The target was the S-protein homolog from Liquidambar formosana: MGPWHGYVLFFLLALSLTQSSVTASIFRKKHHVFIENGLDNYTLQAHCKSKDDDLGLHAIPPKGLFQWHFYGNFWLTTLFFCNTWWHSGQRVFDVYDMRNRELCNYCNYADCHWRAANDGVYLYNYENSSYMKMYEWVK

The starting binder was a nanobody, numbered sequentially along its chain: EVQLVESGGGLVQAGESLRLSCAASGSVGEILVAGWYRQPPGKQREGVAAISSGRLINYAESVKGRFAISKANAKNTVYLQMNSLRPEDTAVYYCKVLIGDVDYWGQGTQVTVSS

Predicted complex (target, then binder):
């Protein structure tokens, strides 16, 4: 990409500002997922994957964190899910789904921070700066 | 059922502009993702631009800085502004929208850019 692309992009962004509620373009936005183990002295097992990536099995110690980043696919439909389990429970759930506007809003269209607790699975909600229980464990 | 109506294609000279429109009609719920792909002569289809119901937009590298995707939610319409057109932009352009779990495609509109 040469200076020409930067110059033309700047011009086109000015044109798009005459449209209704258009925010600035986001090219190749990096997204993060965090899986935090907030269990009371238990190891959390997590196996996370998408269509194209298998992140493998991770044993997350108490107070530990597993994280990764990715760039969305061209059609903005990238989905990661995790199978999580520990001594007292299991849950399979979507940890990032670019098609899920409600989830993406909680994650501020950037970072989804999940925390396992003894009573369920929580997601950090950037809209109100608090953790929100999303799932119960399945025994 | 959802139907897509594409318009705005045609024959233009290099350096000129075109604006494509894709209007969705029928039992249209929330459009989760909308975009455009194209099929150049003798080549496979390739993505051109995509826009989400939220704040995310993606472009093919070859069109960054020249093309702009936008949407008018009240009209269920997606636009592709194509500036500084080149002969290699010659292709059939197809609109694609995702509603629920179902992808819908337009019939395609021809864009031909002469040198």
């Amino acid at each position: 990409m040469g200076p020409w692309h930067g110059y033309v992009l700047f011009f086109l962004l000015a044109l798009s500002l005459t449209q209704s509620s258009v925010t600035a373009s986001i090219f190749r936005k990096k997204h993060h997922v965090f899986i935090e183990n907030g269990l009371d002295n238990y190891t959390l097992q997590a196996h996370c994957k998408s269509k194209d990536d298998d992140l493998g099995l991770h044993a997350i110690p108490p107070k530990g964190l597993f994280q990764w980043h990715f760039y969305g696919n061209f059609w903005l439909t990238t989905l990661f899910f995790c199978n999580t389990w520990w001594h007292s429970g299991q849950r399979v759930f979507d940890v990032y789904d670019m098609r899920n506007r409600e989830l993406c809003n909680y994650c501020n269209y950037a970072d989804c921070h999940w925390r396992a607790a003894n009573d369920g699975v929580y997601l950090y909600n950037y809209e109100n700066s608090s953790y929100m229980k999303m799932y119960e464990w399945v025994k | 059922e959802v139907q897509l109506v594409e318009s705005g294609g045609g024959l233009v000279q290099a350096g000129e502009s075109l604006r494509l429109s894709c209007a969705a009609s029928g039992s249209v719920g929330e459009i989760l993702v909308a975009g455009w792909y194209r099929q150049p002569p003798g080549k496979q289809r390739e993505g051109v631009a995509a826009i989400s119901s939220g704040r995310l937009i993606n472009y093919a590298e070859s069109v960054k800085g020249r093309f702009a995707i936008s949407k008018a939610n009240a009209k269920n319409t997606v636009y592709l502004q194509m500036n500084s057109l080149r002969p290699e932009d010659t292709a059939v352009y197809y609109c694609k929208v995702l509603i629920g779990d179902v992808d819908y495609w337009g019939q395609g509109t021809q864009v031909t850019v002469s040198s």

All structures, and all gains or losses in binding, were computed rather than measured.

Round 1 introduced p.Val33Ile in CDR1 and p.Ser52Leu in CDR2, and predicted affinity fell sharply. Val33 had grazed target Trp75, Leu76 and Thr77, and Ser52 had grazed Leu76. Larger hydrophobic side chains can tighten such loose contacts, but this variant could not be placed reliably, leaving the loss unexplained. The starting design remained the current lead.

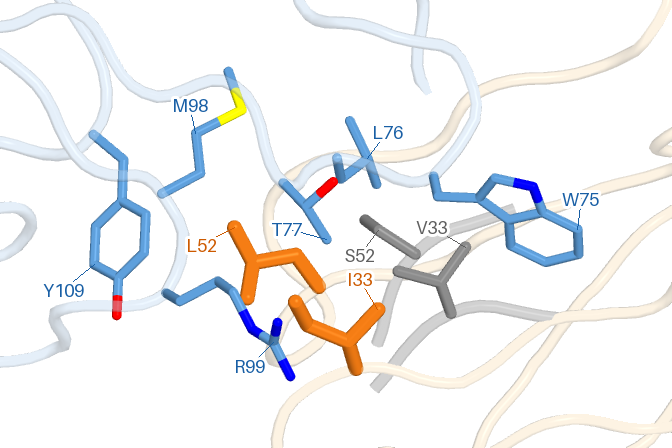
Mutations p.Val33Ile and p.Ser52Leu with target Trp75, Leu76 and Met98, showing old side chains in gray, new ones in orange and target residues in blue. Each close-up shows one of several predicted models, with close polar atoms joined by dashes; some don't hold up in repeat predictions, and the text doesn't count them.

Round 2 combined p.Glu30Gln, p.Arg55Gln and p.Ile57Asp, and was predicted to bind worse. In CDR1, neutral Gln30 lost the salt bridge to target Arg101. In CDR2, Gln55 exchanged hydrogen bonds to target Asn108 for one to Tyr109 and packing against Arg101, while position 57 stayed peripheral. The binder shifted, gaining bonds to the target backbone but parting its Leu98 from target Arg99, and the gains apparently did not cover the losses.

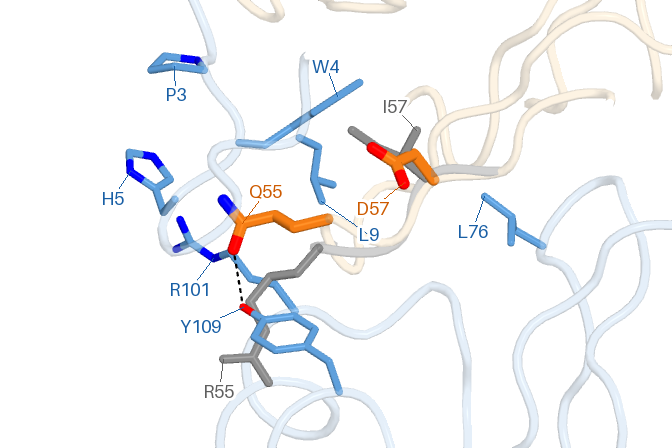
Mutations p.Arg55Gln and p.Ile57Asp with target Leu76, Arg101 and Tyr109, the old binder overlaid on the new pose.

In round 3, p.Gly35Ser and p.Asn58Asp were expected to reduce affinity greatly. Gly35 in CDR1 had lain just against target Trp75, while Asn58 in CDR2 had hydrogen-bonded to the backbone of target Phe74 and packed against Phe74 and Leu76. No dependable complex emerged. Aspartate may have removed a needed hydrogen-bond donor, or serine may have crowded the tryptophan.

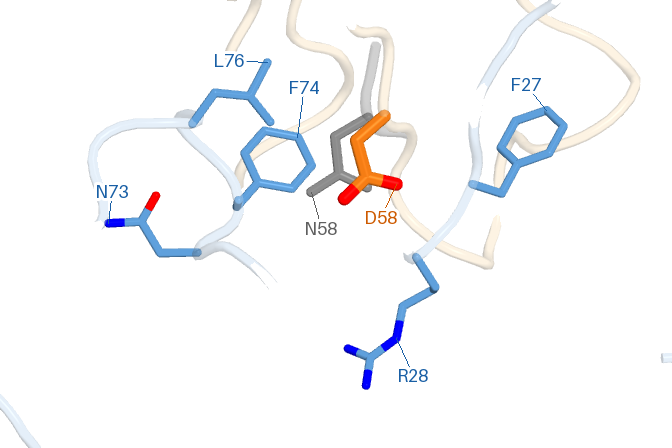
Mutation p.Asn58Asp with target Asn73, Phe74 and Leu76, the variant overlaid on the earlier pose.

Round 4 made two CDR2 mutations, p.Gly54Tyr and p.Asn58Phe, and predicted affinity was lower. Where glycine had only brushed target Tyr109, Tyr54 packed against it and hydrogen-bonded to Arg101. Phe58 lay against target Arg28, Asn73 and Phe74 but could not keep asparagine's backbone bond. The binder moved and Arg55 lost its bonds to target Asn108, suggesting that the added aromatic surface was a poor trade for these polar contacts.

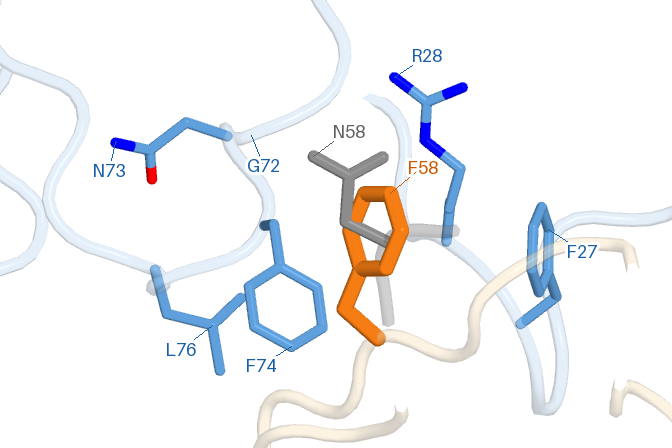
Mutation p.Asn58Phe with target Arg28, Asn73 and Phe74.

With p.Gly35Tyr, p.Leu98Tyr and p.Asp101Tyr, round 5 was predicted to bind far worse. In CDR3, Leu98 had rested against target Arg99 and Asp101 had just reached it. The variant's position was uncertain, so any of the three rings could have been responsible, including the one replacing glycine beside target Trp75.

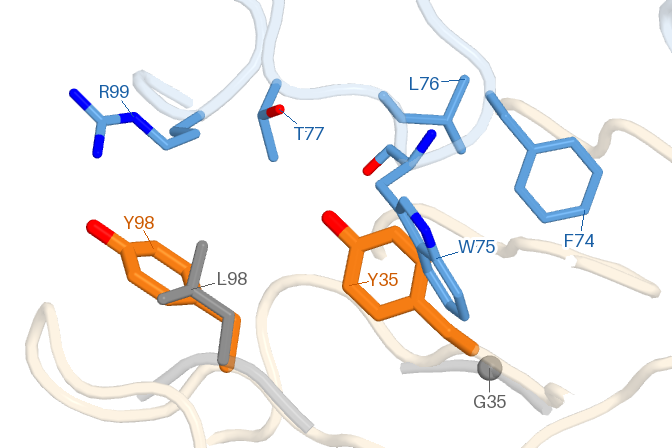
Mutations p.Leu98Tyr and p.Gly35Tyr with target Trp75 and Arg99, the variant overlaid on the earlier pose.

Round 6 paired p.Gly35Tyr with p.Asn58Tyr, and predicted affinity again fell steeply. The model found no convincing arrangement. Crowding of target Trp75 and loss of the bond to the target's Phe74 backbone were both plausible causes, and could not be separated.

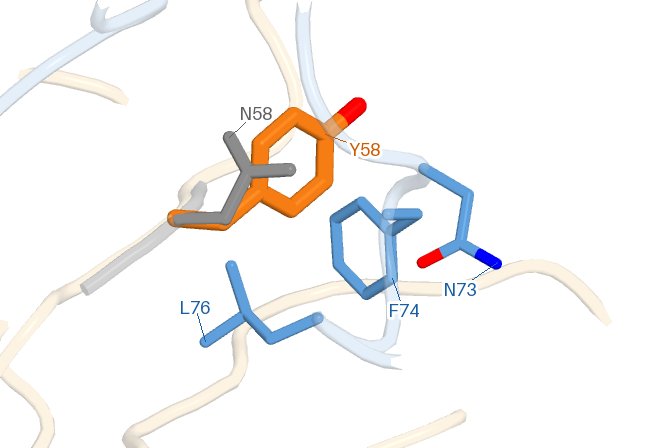
Mutation p.Asn58Tyr with target Asn73, Phe74 and Leu76, the variant overlaid on the earlier pose.

Round 7 tested p.Ser52Phe and p.Arg55Leu, which were expected to reduce affinity severely. Leucine could not reproduce Arg55's hydrogen bonds to target Asn108, and phenylalanine may have been too bulky beside target Leu76. Without a trustworthy pose, neither explanation could be checked.

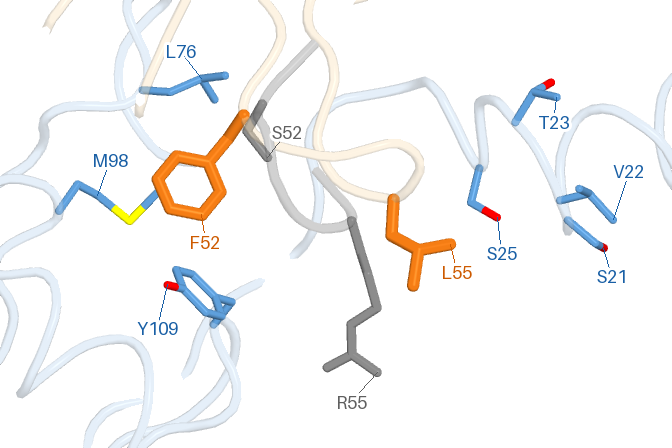
Mutations p.Arg55Leu and p.Ser52Phe with target Leu76, Met98 and Tyr109.

Round 8 brought together p.Leu32Trp, p.Val33Ile and p.Leu98Ile, and predicted affinity rose. Leu32 in CDR1 had scarcely reached target Arg99. Trp32 spread across target Arg99, Arg101, Cys104 and Tyr109 and hydrogen-bonded to the Met98 backbone, a role suited to indole's broad face and single NH donor. Ile33 now packed against target Arg99, and Ile98 kept leucine's contact with it.

That arginine also gained a salt bridge from binder Asp103 and a bond from the backbone of binder Asp101, although Arg55 released target Asn108 and Leu56 left target Tyr109. Tryptophan made the most visible difference, but its effect was not isolated. All three mutations passed into the current lead.

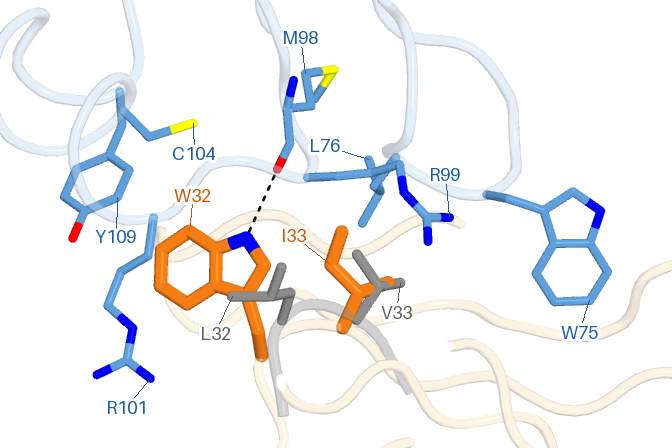
Mutations p.Leu32Trp and p.Val33Ile with target Met98, Arg99, Arg101, Cys104 and Tyr109, the old binder overlaid on the new pose.

In round 9, p.Glu30Asp and p.Ser52Lys left predicted affinity far below that of the current lead. The shorter Asp30 lost the salt bridge to target Arg101. Lys52 reached further than serine, lying along target Leu76, Met98 and Tyr109 and bonding to the backbones of the first two, while Trp32 lost its own bond to Met98. Burying a charge in this largely hydrophobic patch may have cost more than the new bonds returned.

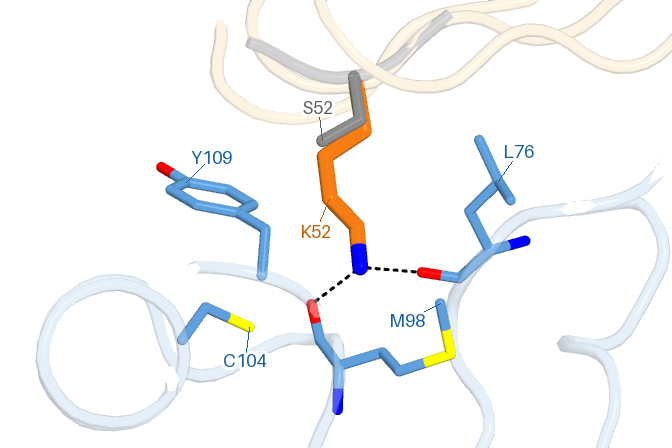
Mutation p.Ser52Lys with target Leu76, Met98 and Tyr109, the old binder overlaid on the new pose.

Round 10 repeated p.Glu30Asp, this time with p.Ser52Leu, and was predicted to bind better. The salt bridge was lost again, but Leu52 settled against target Leu76, Met98 and Tyr109 without costing Trp32 its hydrogen bond. Arg55 also gained packing against target Tyr109, and Asn58 against target Leu76. Both mutations were carried forward.

This variant differed from the previous one only at position 52, so the predictions clearly preferred leucine to lysine there, probably because it filled the patch without a charge. The same leucine had been part of the loss in round 1, which suggested that its value depended on its surroundings, perhaps Trp32.

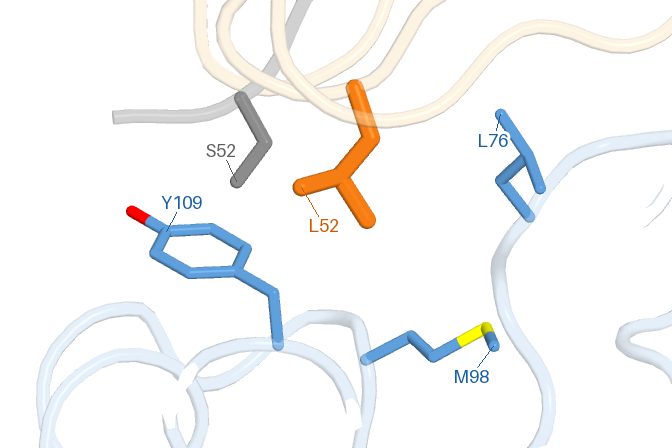
Mutation p.Ser52Leu with target Leu76, Met98 and Tyr109.

Round 11 tried p.Leu52Ile and p.Tyr59Trp, and predicted affinity was much lower. Ile52, branched closer to the backbone, kept target Met98 and Tyr109 but lost Leu76. Trp59 formed a backbone-to-backbone bond with target Phe27, where tyrosine had skimmed Phe74. Asn58 exchanged target Leu76 for Arg28 and Lys29, and Trp32 lost a bond to the target's Arg99 backbone. The new outlying contacts seemed to come at the expense of the central fit.

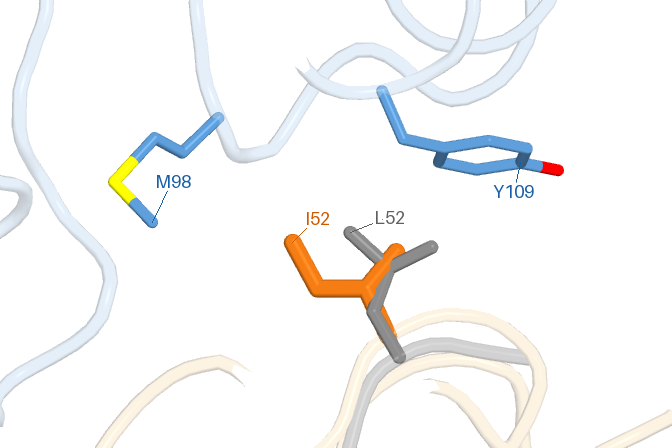
Mutation p.Leu52Ile with target Met98 and Tyr109, the old binder overlaid on the new pose.

The round 12 mutations, p.Gly35Trp and p.Leu56Gln, were expected to reduce affinity greatly. Leu56 in CDR2 had packed against target Lys29, His31 and Leu76, a job for which polar glutamine seemed less suited. Like every earlier variant replacing Gly35, this one had no well-defined pose. That pointed to little room beside target Trp75, although the glycine was never changed alone.

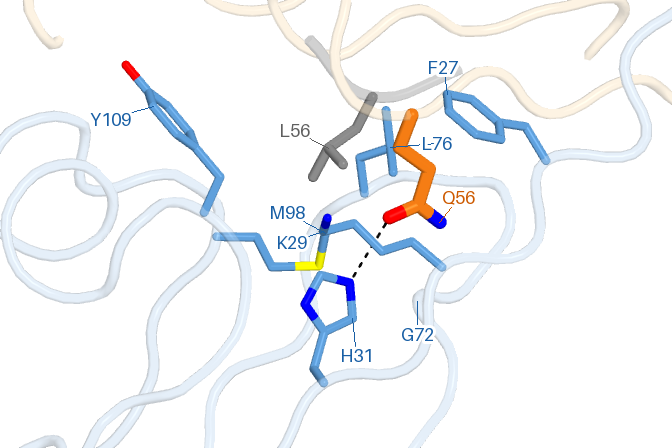
Mutation p.Leu56Gln with target Lys29, His31 and Leu76.

Round 13 combined p.Asp30Ser, p.Leu52Tyr and p.Lys96Val, and was predicted to bind far worse. Asp30 had been marginal against target Arg101, but the other two mutations altered established packing. Tyrosine may have overfilled the space among target Leu76, Met98 and Tyr109, and valine may have been too short to replace Lys96 of CDR3 against target Trp75. The modelled complex was too uncertain to tell.

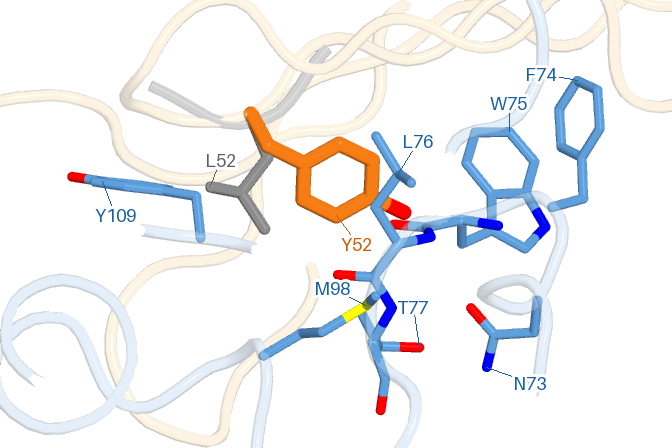
Mutation p.Leu52Tyr with target Leu76, Met98 and Tyr109, the variant overlaid on the earlier pose.

In round 14, p.Ala34Ser in CDR1 and p.Val102Pro in CDR3 were expected to enhance affinity. Neither position made a lasting target contact before or after, so direct contacts did not explain the gain. The backbone of binder Ile99 did acquire a hydrogen bond to target Arg101. Proline may have steadied CDR3 in a suitable shape, though serine could also have contributed. Both joined the current lead.

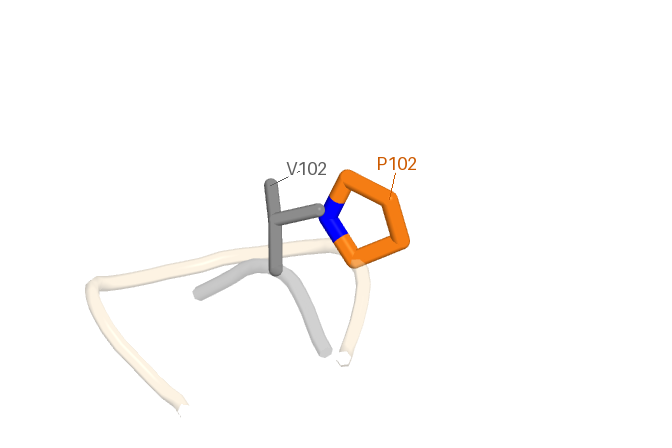
Mutation p.Val102Pro, with no target residue near enough to be drawn.

Round 15 applied p.Ile33Val and p.Leu52Met, and predicted affinity fell a long way. Val33 gave up the packing against target Arg99 and only brushed Trp75 and Leu76. Met52 reached the same target residues as leucine, yet binder Ala50 lost target Phe74 and Leu76. A new backbone bond from Gly100 to target Arg99 did not compensate, suggesting that exact side-chain shape mattered at one or both positions.

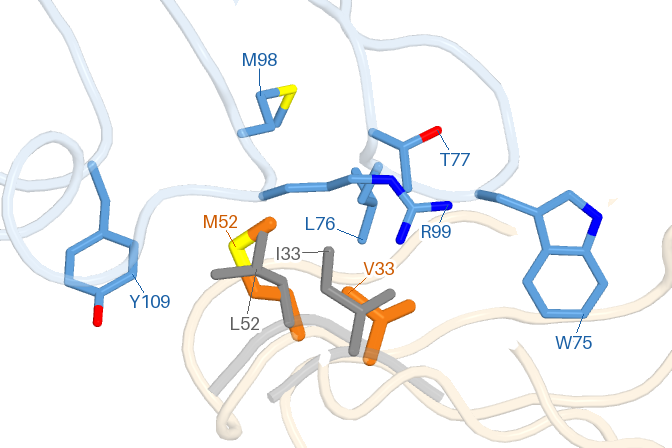
Mutations p.Leu52Met and p.Ile33Val with target Leu76, Met98, Arg99 and Tyr109.

With p.Leu52Ala and p.Ser53Asp, round 16 had far lower predicted affinity. Alanine retained only a faint contact with target Leu76, probably leaving the hydrophobic patch unfilled. Asp53 lost serine's hydrogen bond and packing with target Tyr109 and formed no salt bridge to nearby Arg101. The backbone bonds from Asp30 and Ile99 to that arginine also disappeared, although Arg55 regained a bond to target Asn108.

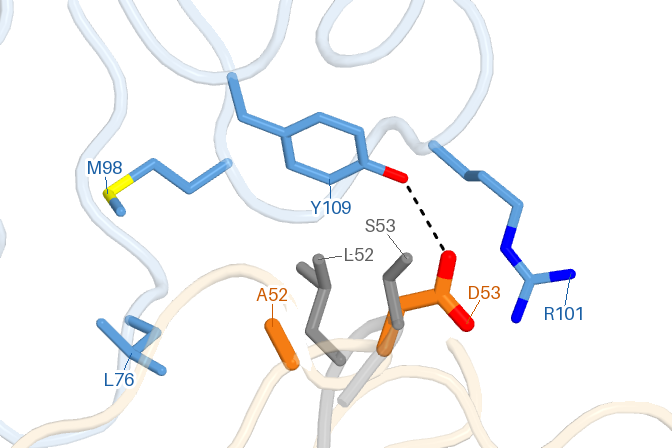
Mutations p.Leu52Ala and p.Ser53Asp with target Leu76, Met98, Arg101 and Tyr109.

Round 17 restored two starting residues through p.Trp32Leu and p.Ile33Val, and was predicted to bind much worse. Leu32 kept only target Arg99 from tryptophan's broad footprint, and Val33 moved from Arg99 to Trp75. Asp30 lost its bond to target Arg101, and Ala50 its packing against target Phe74 and Leu76. Because Ile98 was still present, the result supported the importance of Trp32 and Ile33 as a pair.

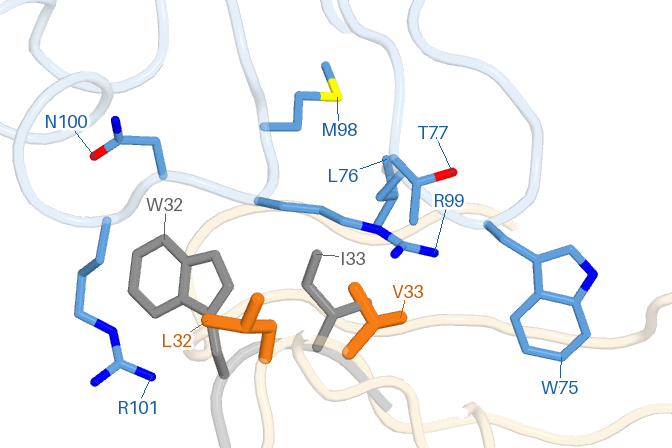
Mutations p.Trp32Leu and p.Ile33Val with target Trp75, Met98, Arg99 and Arg101.

The best design overall came from round 14 and carried p.Glu30Asp, p.Leu32Trp, p.Val33Ile, p.Ala34Ser, p.Ser52Leu, p.Leu98Ile and p.Val102Pro. It was predicted to bind far better than the starting nanobody, with a confidently modelled interface.

Its sequence was: EVQLVESGGGLVQAGESLRLSCAASGSVGDIWISGWYRQPPGKQREGVAAILSGRLINYAESVKGRFAISKANAKNTVYLQMNSLRPEDTAVYYCKVIIGDPDYWGQGTQVTVSS

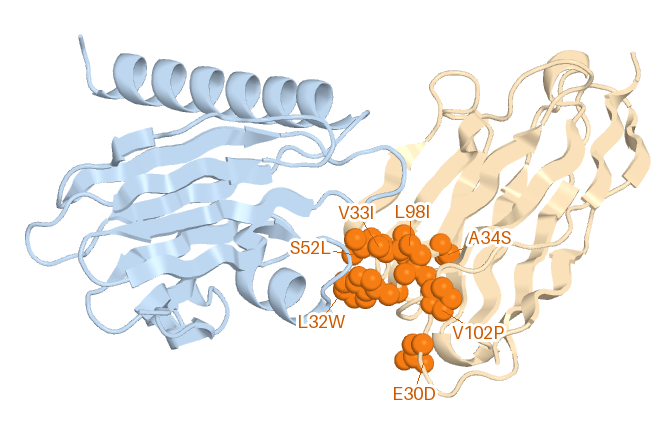
The whole final complex, with the target in pale blue, the binder in pale orange and side chains that differ from the start as orange spheres.

The predictions favored a binder that held two loop regions of the target together. Around target Met98 to Tyr109, they favored the broad, hydrogen-bonding ring of Trp32 with aliphatic Ile33 beside it. Acidic Asp103 paired with target Arg99, the backbones of Asp30 and Ile99 held target Arg101, and small, polar Ser53 bonded to target Tyr109. Around target Asn73 to Leu76, the interface rested on the amide of Asn58, compact Ala50, hydrophobic Leu56, and Tyr37 and Lys96 against Trp75. Leu52 bridged the two regions once Trp32 was present, while Ser34 and Pro102 appeared, as a pair, to help indirectly.

The predictions disfavored variants that put a side chain on binder position 35, replaced Asn58, shortened Ile33, or gave position 52 a charged, aromatic, tiny or differently shaped residue in place of leucine. Most of these warnings came from combined mutations and so remained inferences. Extra contacts alone often accompanied lower predicted affinity, and the favored designs combined close hydrophobic fit with intact hydrogen bonds to the target's Phe74 and Met98 backbones.